Researcher: One glutamate on our target, nitrile hydratase subunit beta, meets both CDR-H1 and CDR-H3 of the starting antibody Fv. These are the sequences.

Target: MSTASEHAGQAALSICEALLLAMNDRGLLPEHEIVGVLRDAAATHENATGTEEEVQEHRSVAGLINAIIAGGNSVRRV

Starting Fv: VH: QVQLQESGAEVMKPGASVKISCKATGYTFTSSRMEWVKQRPGHGLEWIGEINPRSGKAYYNEKFKGKATFTADTSSNTAYMQLSSLTSEDSAVYYCARGLFGMQYWGQGTTLTVSS VL: DIELTQSPATLSVTPGDSVSLSCRASQSVDLPLHWYQQKSHESPRLLIKYASFRASGIPSRFSGSGSGTDFTLSINSVETEDFGMYFCQQVLGEPVTFGGGTKLEIK

Modelled complex:
């Protein structure tokens, strides 16, 4: 059974992808700009400072965002 | 509603070429890439490659270089795949798919039969 | 190329059974692994994204898990509309590759 925190994370990801798809559908945000939004979010975590444990948590979050970029097929073939 | 409508089934002779179309409606055609996938009976799915309709740049699985050629016509919102020098190994169902956050939208498939 | 090996090739089950389908990668694939369902005479349908996230409209009886090289699609309480082919896909490496598929049969 997922925790409330895991459910909130899944909900947030689902909403963000739905918004990005809706913007892409209407031509408001082409794929390369979607990648830019995701790269900026990953960079925020990659550049975070703190204790060793806090930095590692940020790296894990950035890793997830980078996996989402890769799963969209856009990063490798711009 | 996003829809990808592929051209109808084709029966071709060995050595010929065929061009399969994929017409996109319900979204901005140039906003995302179009993927092409091959499926032979009893086989899994094979990624052929993709095209960026905005730039016209195509990327191919090395296995299909020289076999497949992708183009896109932004005035008709249609992607095309040409298969050349057909052999019986090219008999398959061919899908187009929109490749953003996974392949969520697929064409209905085009069945190609290469008769001996 | 990253090869994806799916097992078993065929799985015969009674409706109501719970099942697990395996996908094993020849190299580590983090989260960019997806699962598709294909029913007879239909196009593939995206089920699971990023190893564990259900696509829009997918029933909660479907779930995905795994990381690295070993991934699992689970179906709790199989329904008659669930039979068909299931494919995993990796999009980390070039070329994009699919597993060979697992056929889920109602019996």

Modeller: That is Glu31, in a site made of helices and loops. Numbering is sequential along each chain; antibody residues carry VH or VL, and all others are the target's. Every structure and binding change here is a computed prediction, not an observation.

Researcher: Does VH Arg33Ser with VH Glu50Tyr weaken or strengthen the association?

Modeller: It is predicted to strengthen it, so this becomes the parent sequence, the best so far. In CDR-H1, VH Ser33 trades a salt bridge with Glu31 for a hydrogen bond and removes a positive charge near Arg77. In CDR-H2, VH Tyr50 gives up a salt bridge with Arg77 but packs against it and Arg76. Less repulsion and more packing may both help; their shares are unknown.

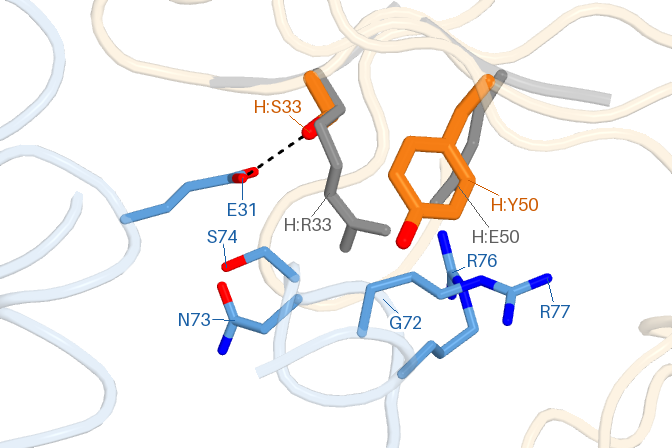
VH Arg33Ser and VH Glu50Tyr near Glu31, Arg76 and Arg77, with old side chains gray, new ones orange and target residues blue. The close-ups each come from a single predicted structure, whose polar contacts are dashed; some don't hold up in repeat predictions, and the text doesn't count them.

Researcher: Is the VL Pro32Ala variant worse at binding than the parent sequence?

Modeller: No, it is predicted to be equivalent, and the parent stays. This CDR-L1 proline touches Ala67 and Ala70, while alanine reaches only Ala67. The Ala70 contact seems to matter little.

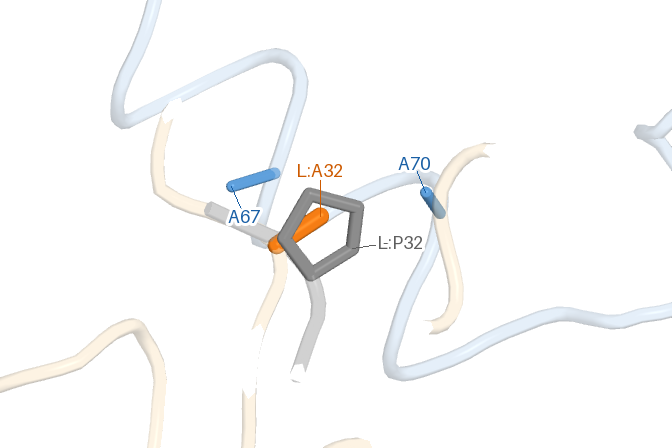
VL Pro32Ala beside Ala67 and Ala70.

Researcher: Would you keep or drop VH Ser33Leu with VL Val91Leu?

Modeller: Either way; predicted binding hardly shifts, so the parent stands. VH Leu33 loses the side-chain hydrogen bond to Glu31 but packs against Glu31, Ser74 and Val75, perhaps an even trade. In CDR-L3, VL Leu91 rests on Gly71 as valine does.

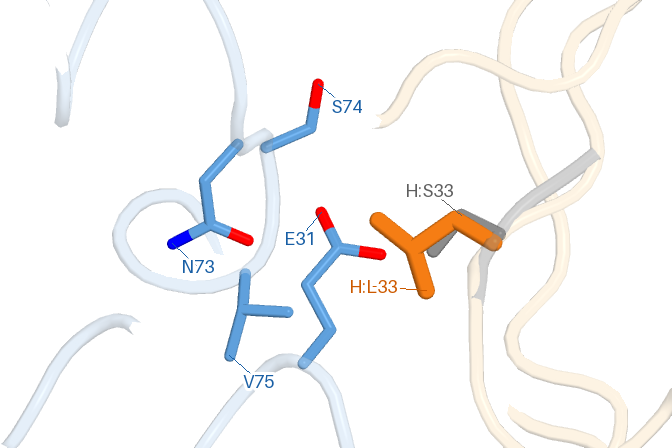
VH Ser33Leu with Glu31, Ser74 and Val75.

Researcher: Imagine the parent with only VH Asn52Tyr. How does its affinity compare?

Modeller: Predicted affinity is higher, and this is the new parent. The CDR-H2 asparagine has no stable contact. Tyrosine packs against Glu31, His32 and Val75 and hydrogen-bonds to the Glu31 and His32 backbones and the His32 side chain. A long ring with a polar tip appears to bridge the gap.

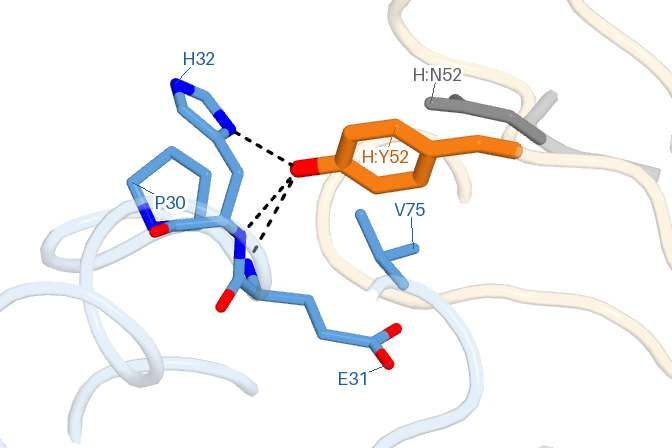
VH Asn52Tyr with Glu31, His32 and Val75.

Researcher: Is complex formation favoured or disfavoured by VH Phe101His?

Modeller: Strongly disfavoured in the prediction, so the parent stays. This CDR-H3 phenylalanine lies against Glu17, Leu20, Leu21 and Ile68, a mostly hydrophobic patch that probably suits a polar ring poorly. The variant has no reliable placement, so its contacts are unknown.

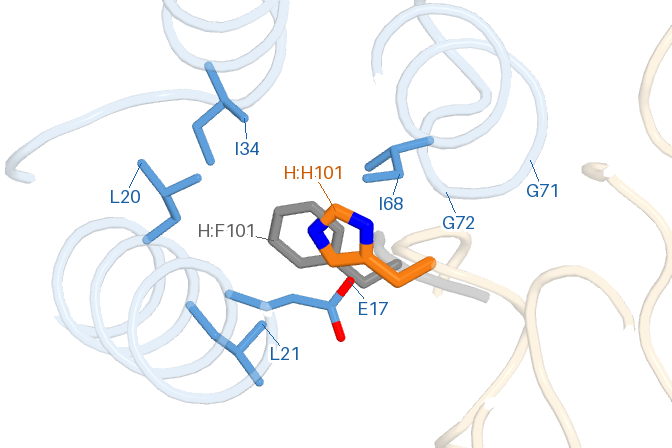
VH Phe101His laid onto the parent's pose, near Leu20, Leu21 and Ile68.

Researcher: Does VH Ser33Leu with VH Phe101Ser weaken or strengthen the association?

Modeller: It weakens it greatly in the model, again without a trustworthy pose, and is discarded. VH Leu33 is tolerated in the earlier pairing, so suspicion falls on VH Ser101, which is too small and polar to cover that patch.

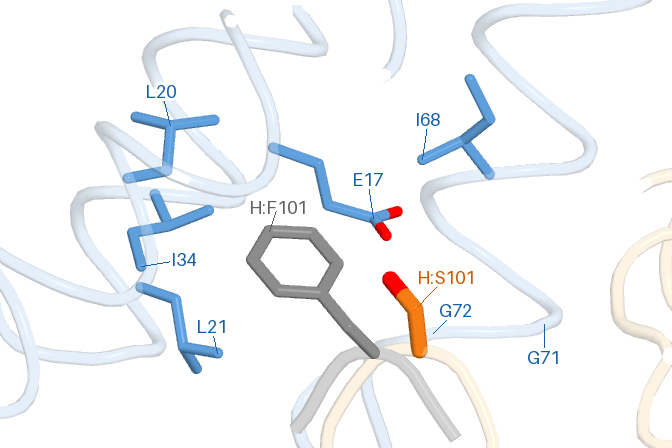
VH Phe101Ser laid onto the parent's pose, near Leu20, Leu21 and Ile68.

Researcher: Is the variant with VL Tyr50Phe and VL Val91Leu a worse binder?

Modeller: Yes, it is predicted to be worse, so we retain the parent. In CDR-L2, VL Phe50 still packs on Ile68 and Gly71 but lacks the hydroxyl that bonds to Glu17. VL Leu91 loses contact with Ala70 and a backbone hydrogen bond to Arg76. Either change could be responsible.

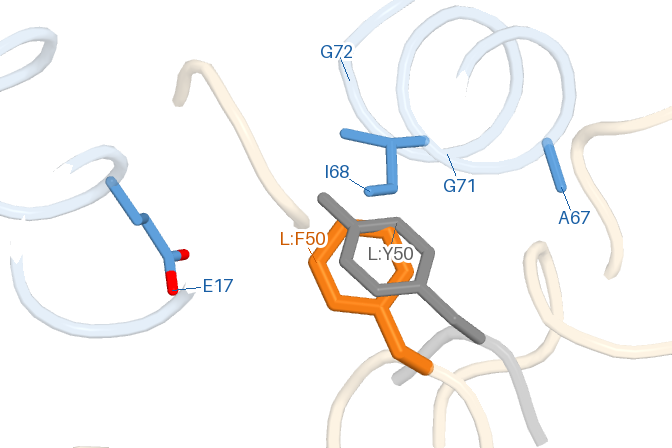
VL Tyr50Phe with Glu17, Ile68 and Gly71.

Researcher: Would you keep or drop VH Ser32His with VH Arg54His?

Modeller: Drop it; predicted binding suffers badly. VH His32 presses on Asn24 and Glu31, which serine only grazes, while neighbouring VH Ser31 loses packing and a hydrogen bond with Asn24. In CDR-H2, VH His54 keeps the target's His32 but loses Pro30. Crowding in CDR-H1 is one possible cause.

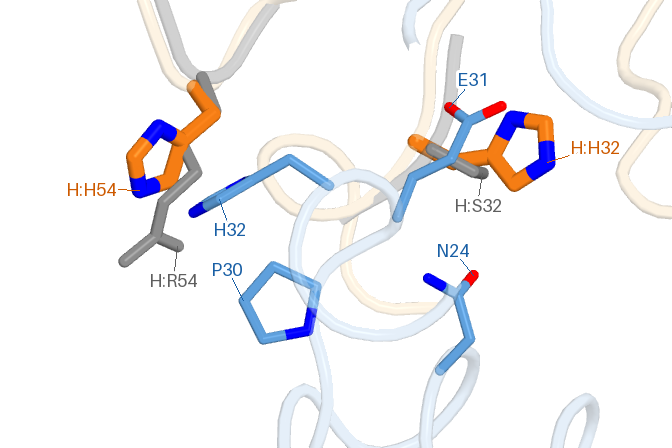
VH Ser32His and VH Arg54His with Asn24, Pro30, Glu31 and His32.

Researcher: Suppose the only differences are VH Arg54Tyr and VH Gly99Ala. How does affinity compare?

Modeller: It is computed to be higher, and both changes join the parent. VH Tyr54 packs on Pro30 and His32 as arginine does, and VH Ala99 in CDR-H3, like glycine, only brushes the target. The contacts don't explain the gain. A ring may fit better, or alanine may stiffen the loop.

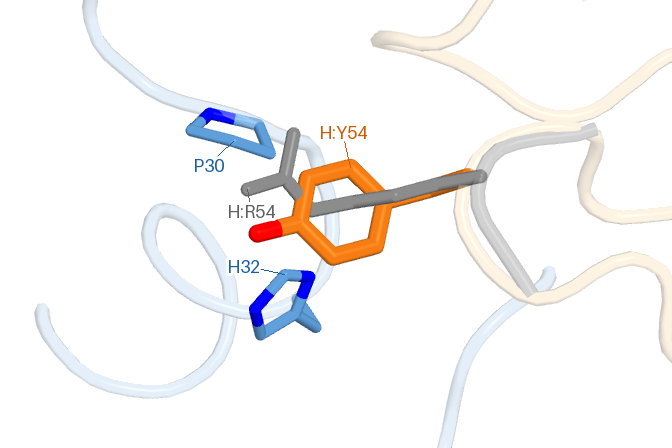
VH Arg54Tyr beside Pro30 and His32.

Researcher: Does VH Ser33His favour or disfavour complex formation?

Modeller: The model disfavours it, so serine stays. Histidine keeps both hydrogen bonds to Glu31 and adds packing on Glu31, Ser74 and Val78, so lost bonds are not the explanation. Since leucine seems tolerated, the cost may lie in burying a rigid, polar ring.

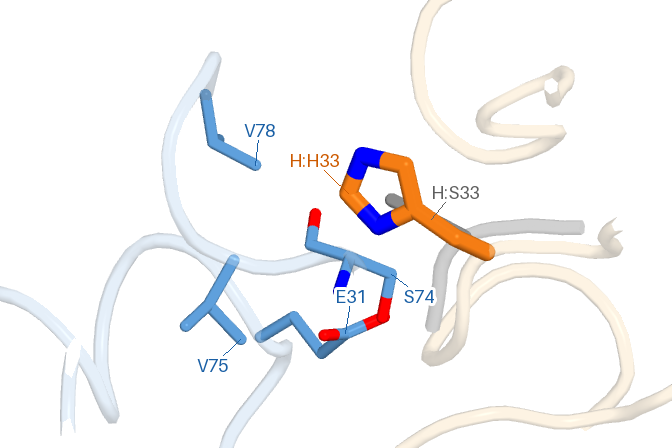
VH Ser33His with Glu31, Ser74 and Val78.

Researcher: Does VH Ser33Asp with VH Tyr54Asn weaken or strengthen the association?

Modeller: It is expected to weaken it, leaving the parent unchanged. VH Asp33 gains a salt bridge with Arg77 but replaces a hydrogen bond to Glu31 with a nearby like charge. VH Asn54 loses the packing on Pro30 and His32. Both changes plausibly contribute.

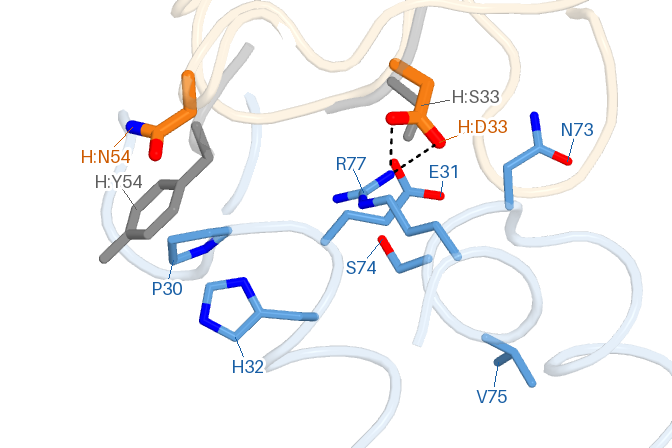
VH Ser33Asp and VH Tyr54Asn with Pro30, Glu31, His32 and Arg77.

Researcher: Does the VH Tyr50Arg variant bind worse than the parent?

Modeller: Yes, far worse by prediction, so it is set aside. Tyrosine packs on Ser74 and bonds to its backbone, whereas arginine scarcely reaches that loop. VH Ser33 and VH Tyr52 also lose hydrogen bonds to Glu31. A long cation near Arg77 may unsettle the whole neighbourhood.

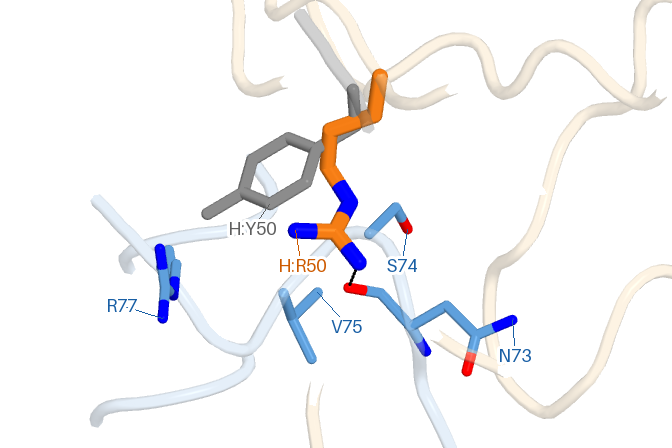
VH Tyr50Arg near Ser74 and Arg77.

Researcher: Would you keep or drop VH Leu100His with VL Leu31Tyr?

Modeller: Drop it; modelled binding falls sharply. In CDR-H3, VH His100 keeps Leu21 and Asn24 but loses Glu31 and Ile34. In CDR-L1, VL Tyr31 adds Leu64 to its Ala67 contact, yet three other VL residues lose packing along that helix. Lost hydrophobic fit, crowding or both could be at work.

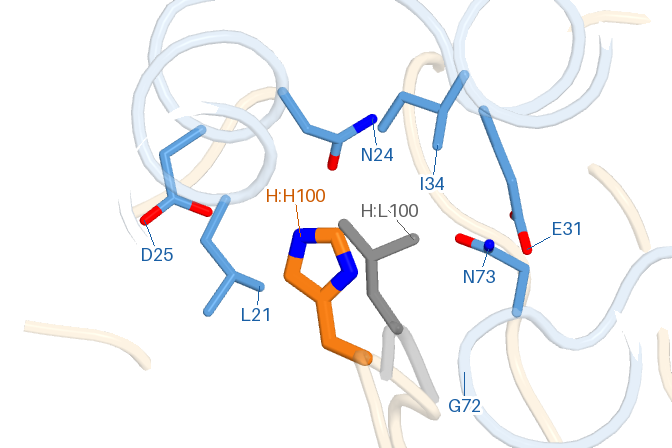
VH Leu100His with Leu21, Asn24, Glu31 and Ile34.

Researcher: Picture the parent with VH Tyr27Phe and VH Tyr52Arg. How does affinity compare?

Modeller: Predicted affinity is much lower, and neither change is kept. In CDR-H1, VH Phe27 still packs on Asp25. VH Arg52 loses the tyrosine's whole network and merely skims Arg77 and Val78, while VH Tyr54 leaves Pro30 and His32. That points to VH Arg52.

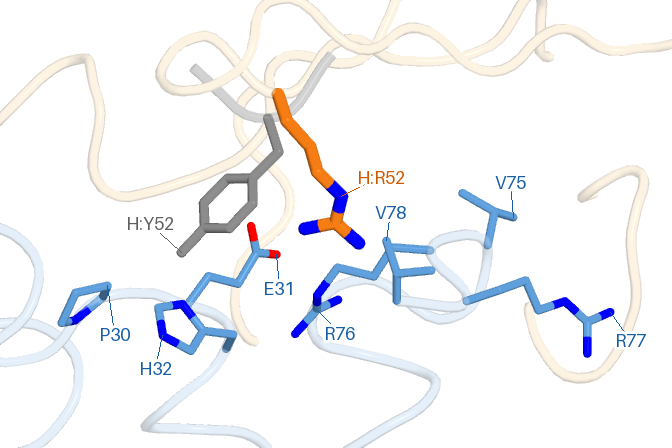
VH Tyr52Arg with Glu31, His32, Val75, Arg77 and Val78.

Researcher: Is complex formation favoured or disfavoured by VH Tyr52Gly?

Modeller: Heavily disfavoured in the model, so tyrosine remains. Glycine holds none of the contacts with Glu31, His32 and Val75, and VH Tyr54 loses Pro30. This single change suggests that the tyrosine both anchors CDR-H2 and positions its neighbour.

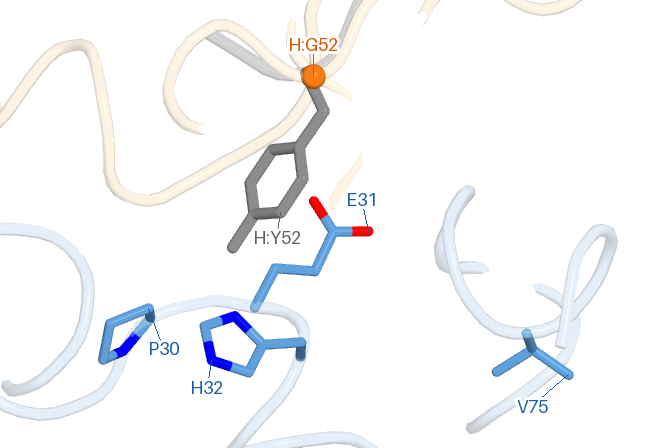
VH Tyr52Gly with Pro30, Glu31, His32 and Val75.

Researcher: Does VH Glu35His with VH Tyr50Asn weaken or strengthen the association?

Modeller: Neither, according to the prediction, so the parent stays. VH Glu35 and VH Tyr50 both hydrogen-bond to Ser74, which their replacements hardly touch. Those bonds seem dispensable, so the trouble with VH Arg50 is more likely its charge or length.

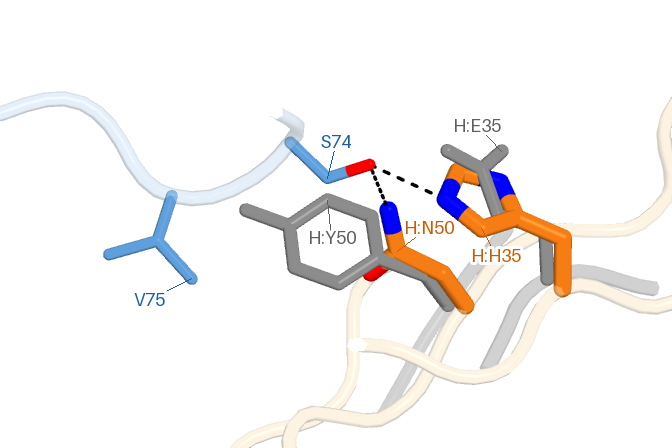
VH Glu35His and VH Tyr50Asn beside Ser74 and Val75.

Researcher: Which design is best overall?

Modeller: The one carrying VH Arg33Ser, Glu50Tyr, Asn52Tyr, Arg54Tyr and Gly99Ala, with VL unchanged. It is predicted to bind far better than the start, with moderate confidence in the interface.

Final Fv: VH: QVQLQESGAEVMKPGASVKISCKATGYTFTSSSMEWVKQRPGHGLEWIGYIYPYSGKAYYNEKFKGKATFTADTSSNTAYMQLSSLTSEDSAVYYCARALFGMQYWGQGTTLTVSS VL: DIELTQSPATLSVTPGDSVSLSCRASQSVDLPLHWYQQKSHESPRLLIKYASFRASGIPSRFSGSGSGTDFTLSINSVETEDFGMYFCQQVLGEPVTFGGGTKLEIK

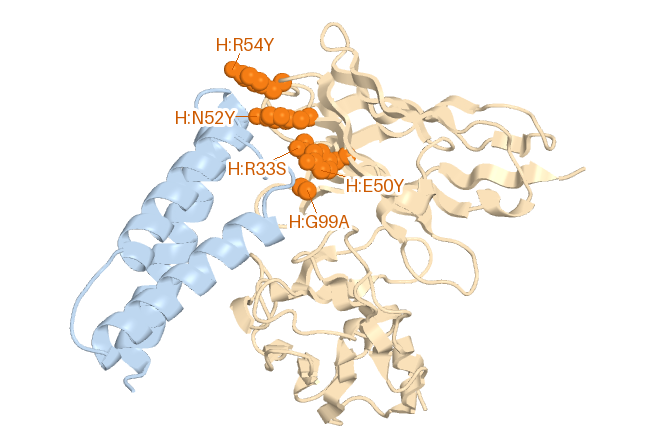
The final complex, target pale blue and antibody pale orange, with side chains that differ from the start as orange spheres.

Researcher: What does this target want from a binder?

Modeller: The predictions favour two anchors: VH Phe101, a nonpolar ring on Leu20, Leu21 and Ile68, and VH Tyr52, packing and hydrogen-bonding at Glu31 and His32. With less certainty, because the changes come in pairs, they favour hydrophobic VH Leu100, aromatic VH Tyr54, a hydroxyl at VL 50 for Glu17, and small side chains at VH 32 and VH 99. Uncharged serine suits VH 33, and leucine seems tolerated. VH 35, VH 50 and VL 32 allow some latitude.

They argue against polar residues at VH 101, short side chains at VH 52, histidine or aspartate at VH 33, and arginine at VH 50 or VH 52, close to the target's own Arg77.